# Swapping residues in a nanobody against a Diabrotica saposin domain

The starting design is a 126-residue nanobody that sits against a mostly helical patch of a saposin B-type domain-containing protein from Diabrotica.

Target sequence: MGLTVFAKRTTEPEPTDEPEPEPEFDCDNCIIFTTVFKDLVEDGIPLDEIERKADTLCAVLPDYSIEYCEHNLLPKVDIIYDQLQDHTPEEVCENLELC

Starting nanobody: EVQLVESGGGLVQPGGSLRLSCAASGFKSVVKYMSWVRQAPGKGLEWIGRIYSNGNPLYNPSLKSLVTISRDNSKNTLYLQMNSLRAEDTATYYCARDLGGYYDGDTIYILAFFYWGQGTTVTVSS

Structure prediction before any mutation:
């Protein structure tokens, strides 16, 4: 049960006549992700366990940012883990060029 | 190896009280965020509340008057006190390592749980 996500979402509205701009994955989203990640590192959870359940880390983000997280951050979990040993979430996100 | 083990479930009569425990082991330090969640037979999961490492709880507003969450950091143990139990409180109760997702006071948008216990079953019946 380590990957169970418990979420509640509103019903999506019908599409409008105008295209809506897609929100971009930004510095704030990166900081949310890396802060959650740093809490797990501080709990002493080893890298191999975090890698095994890494999709749970993206589940904390808003829906529009999950796909970016899964394709761009999850492949770098080992790098982020190493940086979080000595760096703040903000510093890691600067190193990732997202802040 | 990380383990979350719930205990204290059983059969209780309506109006009774019960205290559940969750022993957390395998963590390097005091667990930062923990939650209680329950699932009644044939129903979905219902979040009961979260507790932070400093002992401050955050409750599902629907259940706030019915439950008390506490923790003993020296034992890395989480507690759920339930009073005035009713048949609708019959469920399997789980503790979980909570990632601290979004909650805006009205709606639980996202809760992500990294670890789950196996659960302890509470039956409220005459």
């Amino acid at each position: 049960m380590g990957l169970t996500v418990f979420a509640k979402r509103t019903t999506e509205p019908e599409p409008t006549d105008e295209p809506e701009p897609e929100p971009e994955f930004d510095c704030d989203n990166c900081i949310i992700f890396t802060t959650v990640f740093k809490d797990l590192v501080e709990d002493g959870i080893p890298l191999d366990e975090i890698e095994r359940k890494a999709d749970t880390l993206c589940a904390v983000l808003p829906d529009y940012s999950i796909e970016y997280c899964e394709h761009n951050l999850l492949p770098k979990v080992d790098i982020i883990y190493d940086q979080l040993q000595d760096h703040t979430p903000e510093e890691v996100c600067e190193n990732l060029e997202l802040c | 190896e990380v383990q979350l083990v719930e205990s204290g479930g059983g059969l209780v009569q309506p109006g009774g009280s019960l205290r559940l425990s969750c022993a957390a082991s395998g963590f390097k330090s005091v667990v930062k965020y923990m939650s209680w969640v329950r699932q009644a037979p044939g129903k979905g999961l219902e979040w009961i509340g979260r507790i932070y490492s400093n002992g401050n709880p955050l409750y599902n507003p629907s259940l706030k008057s019915l439950v008390t969450i506490s923790r003993d950091n020296s034992k890395n143990t989480l507690y759920l006190q339930m009073n005035s139990l009713r048949a609708e409180d019959t469920a399997t109760y789980y503790c979980a390592r909570d990632l601290g997702g979004y909650y805006d006071g009205d709606t639980i948008y996202i809760l992500a749980f990294f670890y789950w216990g196996q659960g302890t079953t509470v039956t409220v019946s005459s």

Numbering runs sequentially along each chain, without an antibody scheme. In the binder's CDR3 loop, Leu99, Phe114 and Tyr115 cover a largely hydrophobic surface, Tyr102 rests on target Ile32, and Arg97 forms a salt bridge with target Asp43. In CDR1, Lys28, Ser29 and Lys32 meet the target's stretch from Glu42 to Gly44.

Every structure and binding verdict here is computed, not measured. Each mutant is made from, and compared with, the best design so far: the incumbent.

1. If the binder carried p.Lys32Tyr + p.Ile110Trp, would its binding get stronger? Result: No, it is predicted to weaken. In the incumbent, Lys32 forms a salt bridge with target Glu42, and CDR3's Ile110 grazes target Ala59. Tyrosine cannot supply that charge, but the mutant has no reliable pose, and neither swap can be singled out.

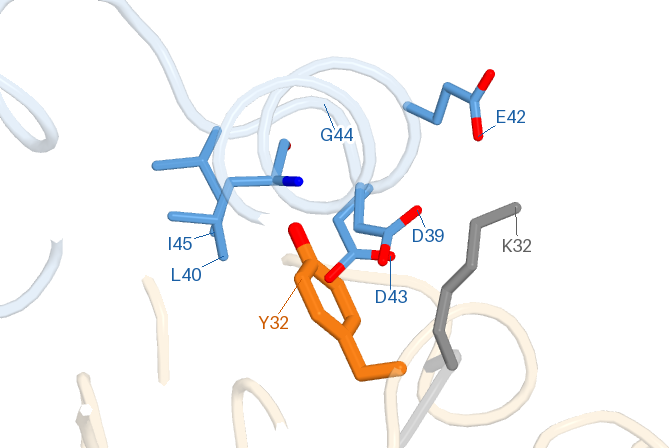
The p.Lys32Tyr swap overlaid on the incumbent's pose, with the old side chain gray, the new one orange, and target residues including Asp39 and Glu42 blue. The close-ups each come from a single predicted structure, whose polar contacts are dashed; the discussion ignores those that don't recur across predictions.

2. Is p.Val30Tyr + p.Leu111Ile + p.Phe114Val affinity-enhancing, affinity-reducing or neutral? Result: Affinity-reducing, by prediction. Binder Val30 and Leu111 make little or no contact, whereas Phe114 nestles among target Leu40, Ile45, Ile50, Lys53 and Thr56. Valine probably underfills that space, though the mutant cannot be placed with confidence.

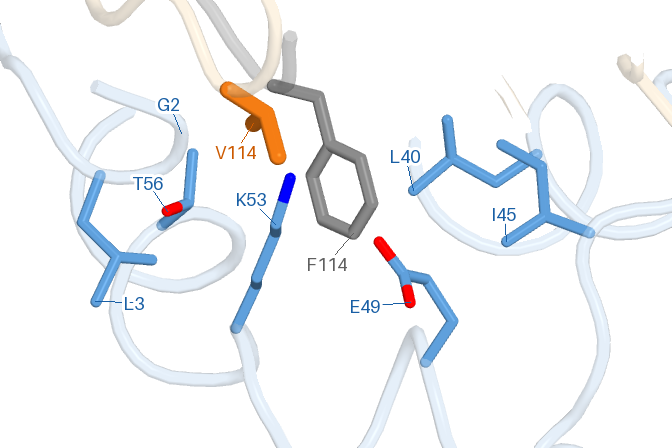
The p.Phe114Val swap overlaid on the incumbent's pose, near target Leu40, Ile45, Lys53 and Thr56.

3. Should p.Val31Pro go into affinity maturation? Result: Yes; it boosts predicted binding greatly, and the mutant becomes the incumbent. Valine and proline both merely brush target Asp43, and binder Tyr115 stops leaning on target Lys53, so contacts don't explain the gain. Proline restricts the backbone and may hold CDR1 in a useful shape.

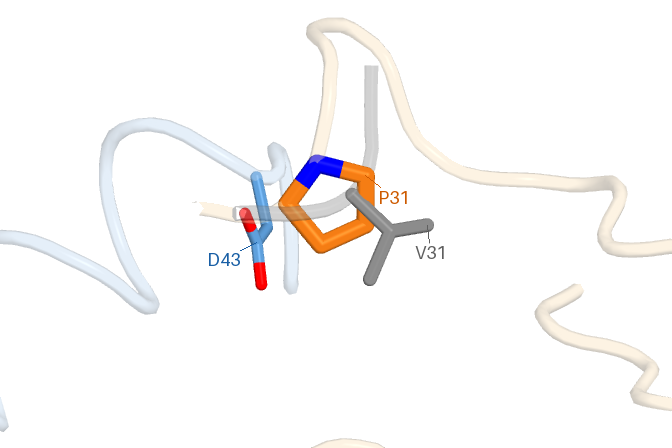
The p.Val31Pro swap beside target Asp43.

4. Is p.Ser29Thr + p.Ile110Asp + p.Leu111Ala a better binder than the incumbent? Result: No, it is modelled as a poorer one. Threonine keeps serine's hydrogen bond to the backbone of target Glu42, but binder positions 110 and 111 both leave target Phe6. The pose shifts, separating binder Ala112 from target Ala59 and binder Phe114 from target Thr56. That lost packing may account for the decline.

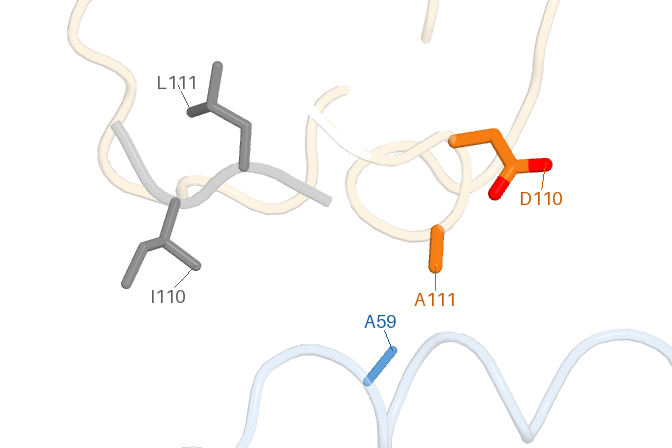
The p.Ile110Asp + p.Leu111Ala swaps near target Ala59, with the old binder overlaid on the new pose.

5. Would p.Ser29Lys + p.Thr107Trp + p.Tyr115Glu make a stronger or weaker binder? Result: Much weaker, by prediction. Binder Tyr115 lies against target Ile45 and hydrogen-bonds to target Glu49, so glutamate there could bring like charges together. Lysine may also disrupt binder Ser29's hydrogen bond. Without a dependable pose, both remain guesses.

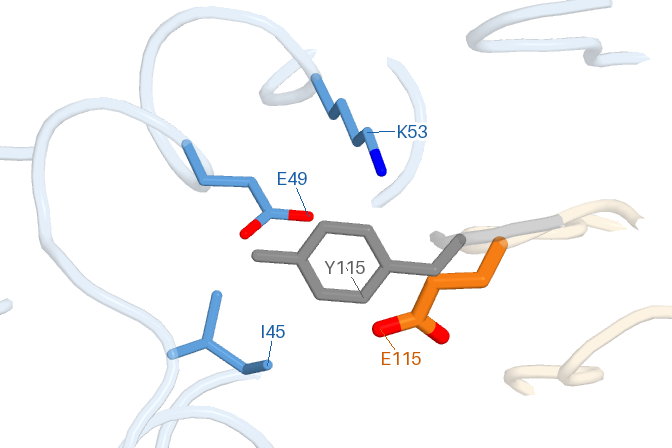
The p.Tyr115Glu swap with target Ile45, Glu49 and Lys53.

6. Does p.Arg97Thr + p.Tyr102Ile + p.Leu111Met help, hurt or do neither? Result: It hurts predicted binding badly. No convincing pose emerges. Binder Tyr102 and Leu111 have at most glancing contact in the incumbent, so suspicion falls on Arg97, whose salt bridge with target Asp43 is beyond a short, neutral threonine.

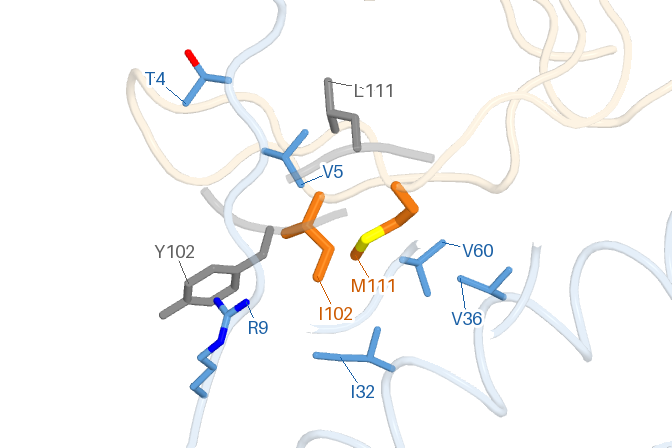
The p.Tyr102Ile + p.Leu111Met swaps with target residues including Thr4, Val5 and Ile32.

7. With p.Thr107Tyr + p.Ile108Gly + p.Leu111Ser, would binding get stronger? Result: Yes, it is predicted to, and all three swaps carry forward. The old CDR3 residues skim target Thr4, Val5, Phe6 and Thr11, while their replacements make no lasting contact. No new interaction explains the gain; a change in loop shape or flexibility might.

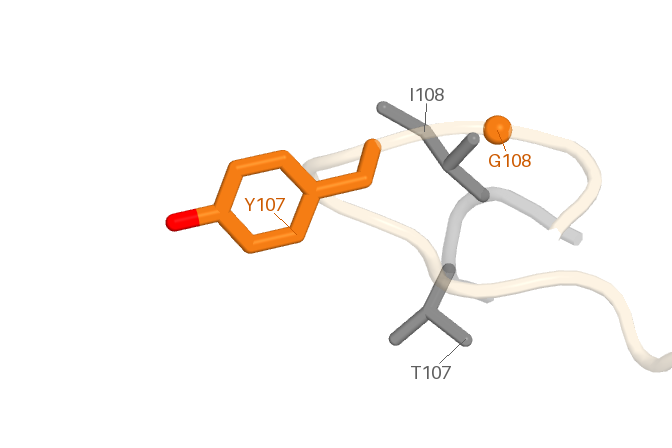
The p.Thr107Tyr + p.Ile108Gly swaps, with the old binder overlaid on the new pose and no target residue nearby.

8. Does p.Ser29Glu + p.Asp106Ser enhance affinity, reduce it or leave it alone? Result: It reduces computed affinity. Binder position 29 trades its hydrogen bond to target Glu42 for simple packing, plausibly an awkward meeting of two acids. Position 106 stays off the interface. New contacts with target Thr4, Phe6 and Thr10 apparently don't compensate.

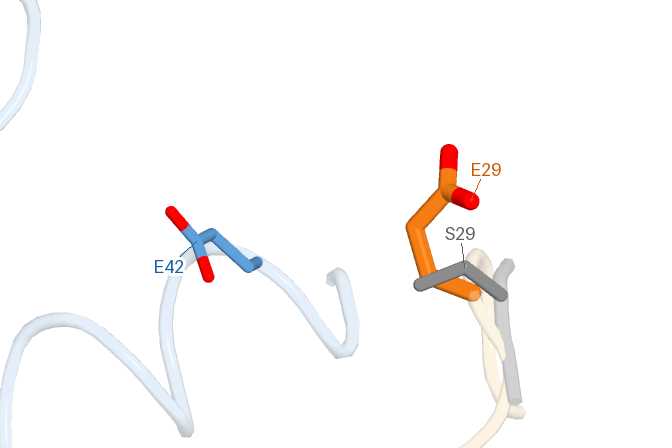
The p.Ser29Glu swap beside target Glu42, with the old binder overlaid on the new pose.

9. Does p.Tyr52Asn + p.Ile110Asp belong in affinity maturation? Result: Yes; predicted binding improves, making this the incumbent. Neither position, in CDR2 and CDR3 respectively, touches the target steadily before or after. Binder Lys32 even loses a salt bridge it had with target Asp39, so the contacts leave this gain unexplained. The same p.Ile110Asp appears in mutant 4: a losing combination doesn't condemn each member.

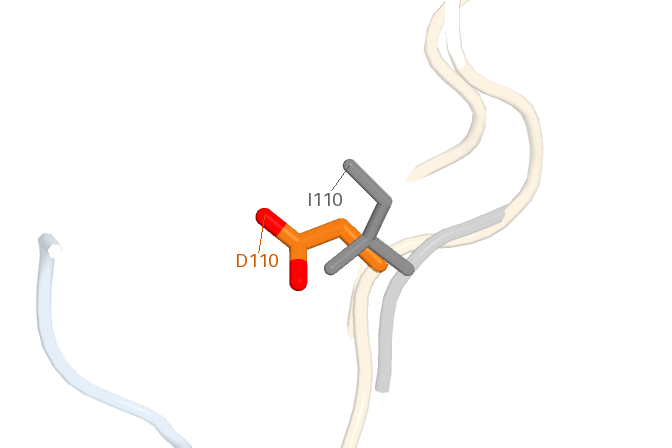
The p.Ile110Asp swap, with no target residue close enough to draw.

10. Would you call p.Tyr115Ile a stronger or weaker binder? Result: Weaker, as modelled. Isoleucine still touches target Ile45 but gives up both the packing and the hydrogen bond with target Glu49, and the binder shifts. Hydrophobic contact alone seems insufficient here.

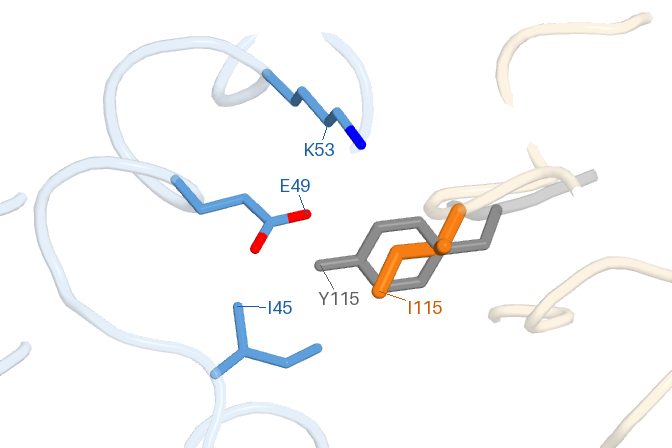
The p.Tyr115Ile swap with target Ile45, Glu49 and Lys53.

11. How does p.Ser29His rate: helpful, harmful or neutral? Result: Harmful to predicted binding. Histidine preserves the hydrogen bond to the backbone of target Glu42, yet the pose moves, and binder Lys32 regains its salt bridge with target Asp39. Serine's small size may matter as well as its bond.

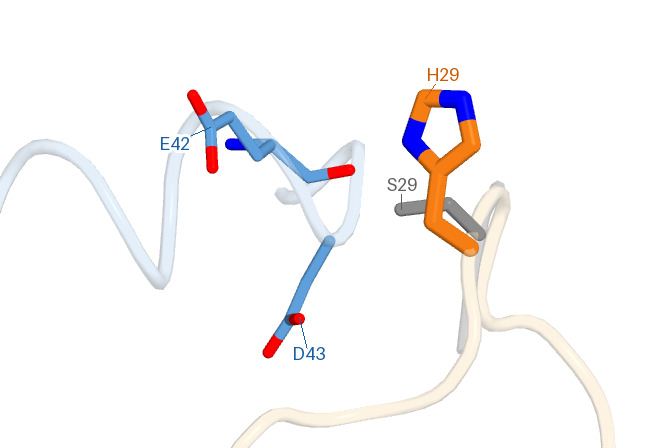
The p.Ser29His swap beside target Glu42 and Asp43.

12. If the binder carried p.Leu99Lys + p.Phe114Leu + p.Tyr115Thr, would it bind more strongly? Result: No, binding is expected to weaken sharply. Binder Leu99 sits among target Val36, Leu40, Thr56 and Val60, a poor setting for a charge, and the other swaps remove the aromatic rings around target Ile45. The pose is uncertain, and any of the three could contribute.

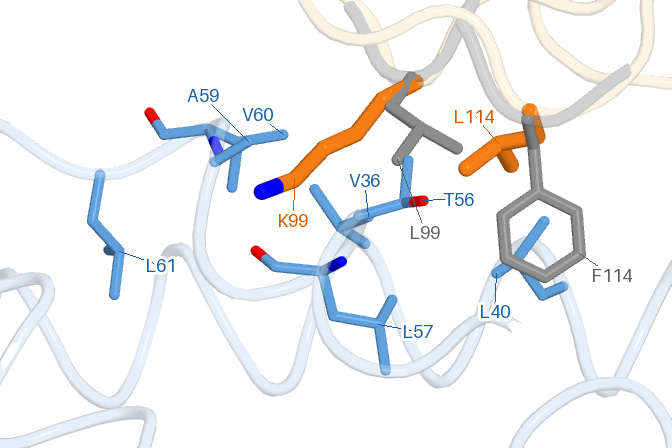
The p.Leu99Lys + p.Phe114Leu swaps overlaid on the incumbent's pose, near target Val36, Leu40, Thr56 and Val60.

13. How would you classify the effect of p.Lys28Asn + p.Lys32Tyr + p.Tyr115Trp on affinity? Result: Strongly affinity-reducing, by prediction. The incumbent's Lys28 meets target Asp43 and Gly44, its Lys32 rests on target Asp39, and its Tyr115 hydrogen-bonds to target Glu49. Disturbing both loops may unseat the binder, but no trustworthy pose shows how.

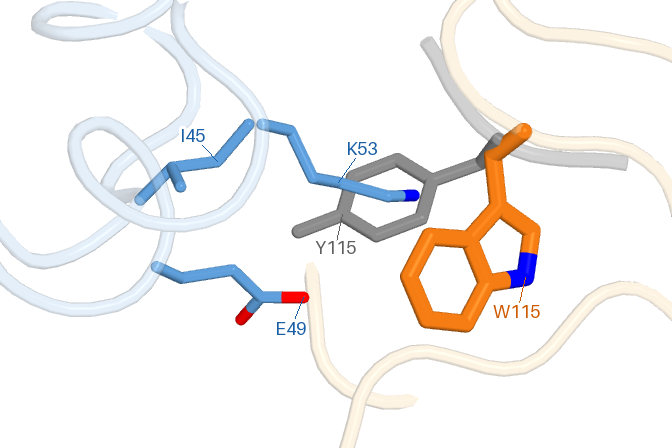
The p.Tyr115Trp swap overlaid on the incumbent's pose, near target Ile45, Glu49 and Lys53.

14. Should affinity maturation include p.Tyr115Phe? Result: No; it severely undermines predicted binding. The ring still lies against target Ile45 and Glu49 and adds target Lys53, but removing the hydroxyl ends the hydrogen bond. Binder Phe114 also loses target Ile45. The hydroxyl therefore looks important, although contacts don't clearly explain why phenylalanine fares worse than isoleucine.

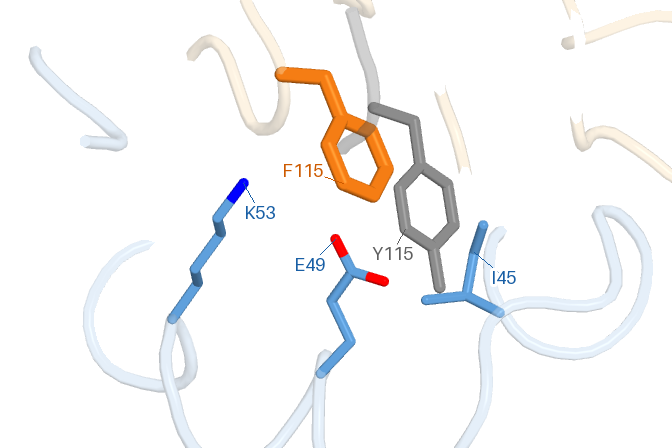
The p.Tyr115Phe swap with target Ile45, Glu49 and Lys53.

15. Does p.Ser29Asn + p.Arg97Lys + p.Phe113Gln bind better than the incumbent? Result: No, it is modelled as far poorer. Binder Asn29 keeps the bond to target Glu42 and adds a backbone bond to target Asp43, Lys97 retains the salt bridge, and position 113 still grazes target Thr56. However, the binder moves, and its Phe27 and Phe114 come off target Asp43 and Thr56, respectively. Extra polar contacts may not repay lost packing.

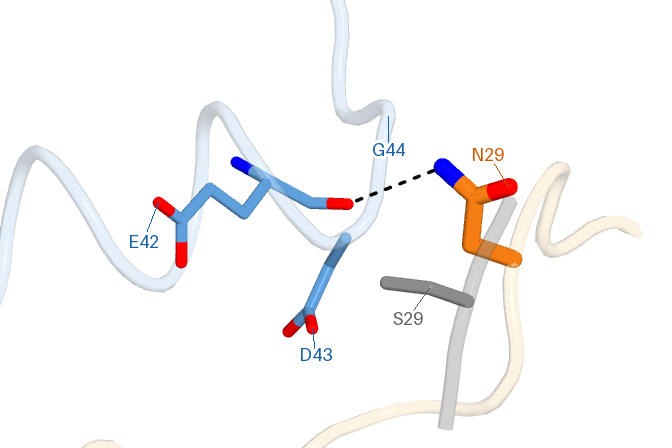
The p.Ser29Asn swap with target Glu42, Asp43 and Gly44.

16. Would p.Phe114Tyr give a stronger or weaker binder? Result: Far weaker, as computed. Tyrosine keeps most of phenylalanine's contacts, including the backbone hydrogen bond to target Lys53, but loses target Ile50 as the pose shifts. This hydrophobic pocket probably accommodates a hydroxyl poorly.

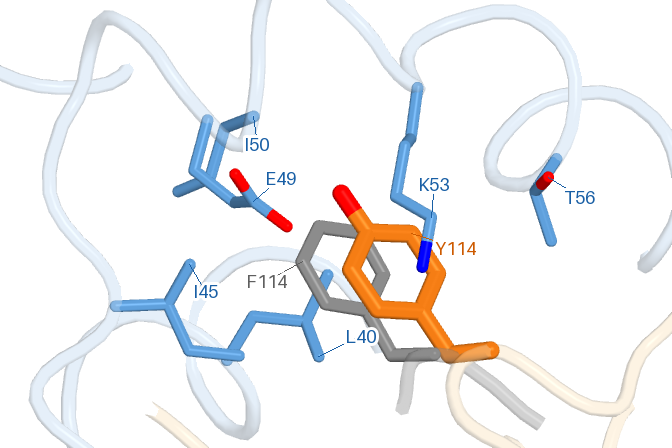
The p.Phe114Tyr swap among target Leu40, Ile45, Ile50, Lys53 and Thr56.

17. Is p.Lys28Gln + p.Ser29Leu a help, a hindrance or neutral? Result: A major hindrance to predicted binding. Both positions let go of the target, losing their hydrogen bonds to its Glu42 and Asp43 backbone. The repositioned binder gains salt bridges to target Asp39 and Asp43, but its Leu99 leaves target Leu40. CDR1 may thus help seat CDR3.

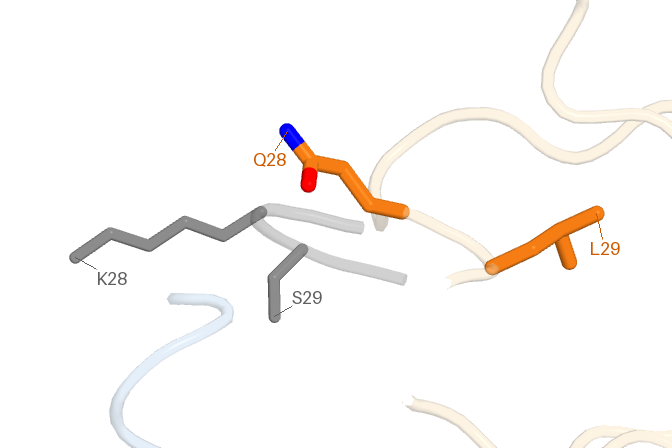
The p.Lys28Gln + p.Ser29Leu swaps, with the old binder overlaid on the new pose and no target residue nearby.

18. If the binder carried p.Pro31Lys, would its binding get stronger? Result: No, it is predicted to weaken greatly. Proline only brushes target Asp43, and although lysine might seem a natural partner for that acid, the mutant finds no reliable pose. This fits the idea that proline contributes through loop shape.

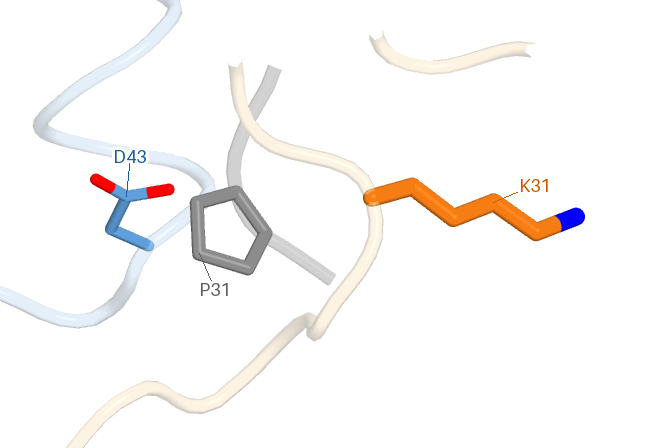
The p.Pro31Lys swap overlaid on the incumbent's pose, beside target Asp43.

The best design overall is mutant 9, carrying p.Val31Pro + p.Tyr52Asn + p.Thr107Tyr + p.Ile108Gly + p.Ile110Asp + p.Leu111Ser. It is predicted to bind far better than the starting design, with a confidently modelled interface.

Final nanobody: EVQLVESGGGLVQPGGSLRLSCAASGFKSVPKYMSWVRQAPGKGLEWIGRINSNGNPLYNPSLKSLVTISRDNSKNTLYLQMNSLRAEDTATYYCARDLGGYYDGDYGYDSAFFYWGQGTTVTVSS

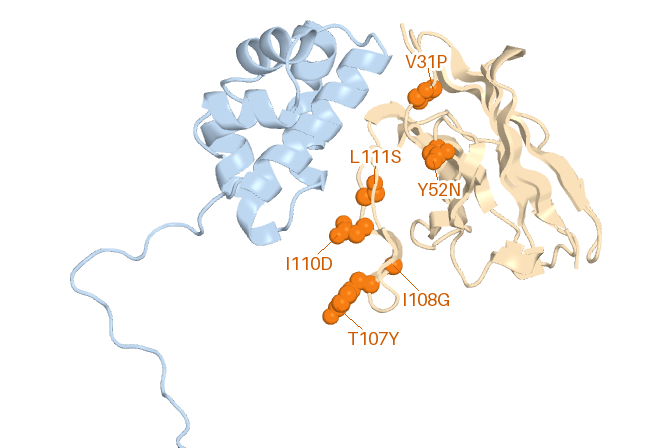
The final complex, with the target pale blue, the binder pale orange and side chains that differ from the start as orange spheres.

What does this target want? The predictions favor a hydrophobic CDR3 core: Leu99 against target Val36, Leu40 and Val60, Ala112 against target Ala59, and Phe114 reaching target Ile50. Binder position 114 does best without a hydroxyl, while position 115 prefers tyrosine, whose hydroxyl can bond to target Glu49.

At the acidic edge, they favor binder Arg97 paired with target Asp43, binder Phe27 and the Lys28 backbone against that same residue, and a small serine at binder position 29 bonding to the target backbone. Proline at binder position 31 is the clearest single gain, and all the improvements come at positions with little or no direct contact.

The predictions argue against shrinking or charging the hydrophobic core and against enlarging binder Ser29. They also give no reason to chase extra salt bridges: the one between binder Lys32 and target Asp39 returns repeatedly in mutants modelled as weaker.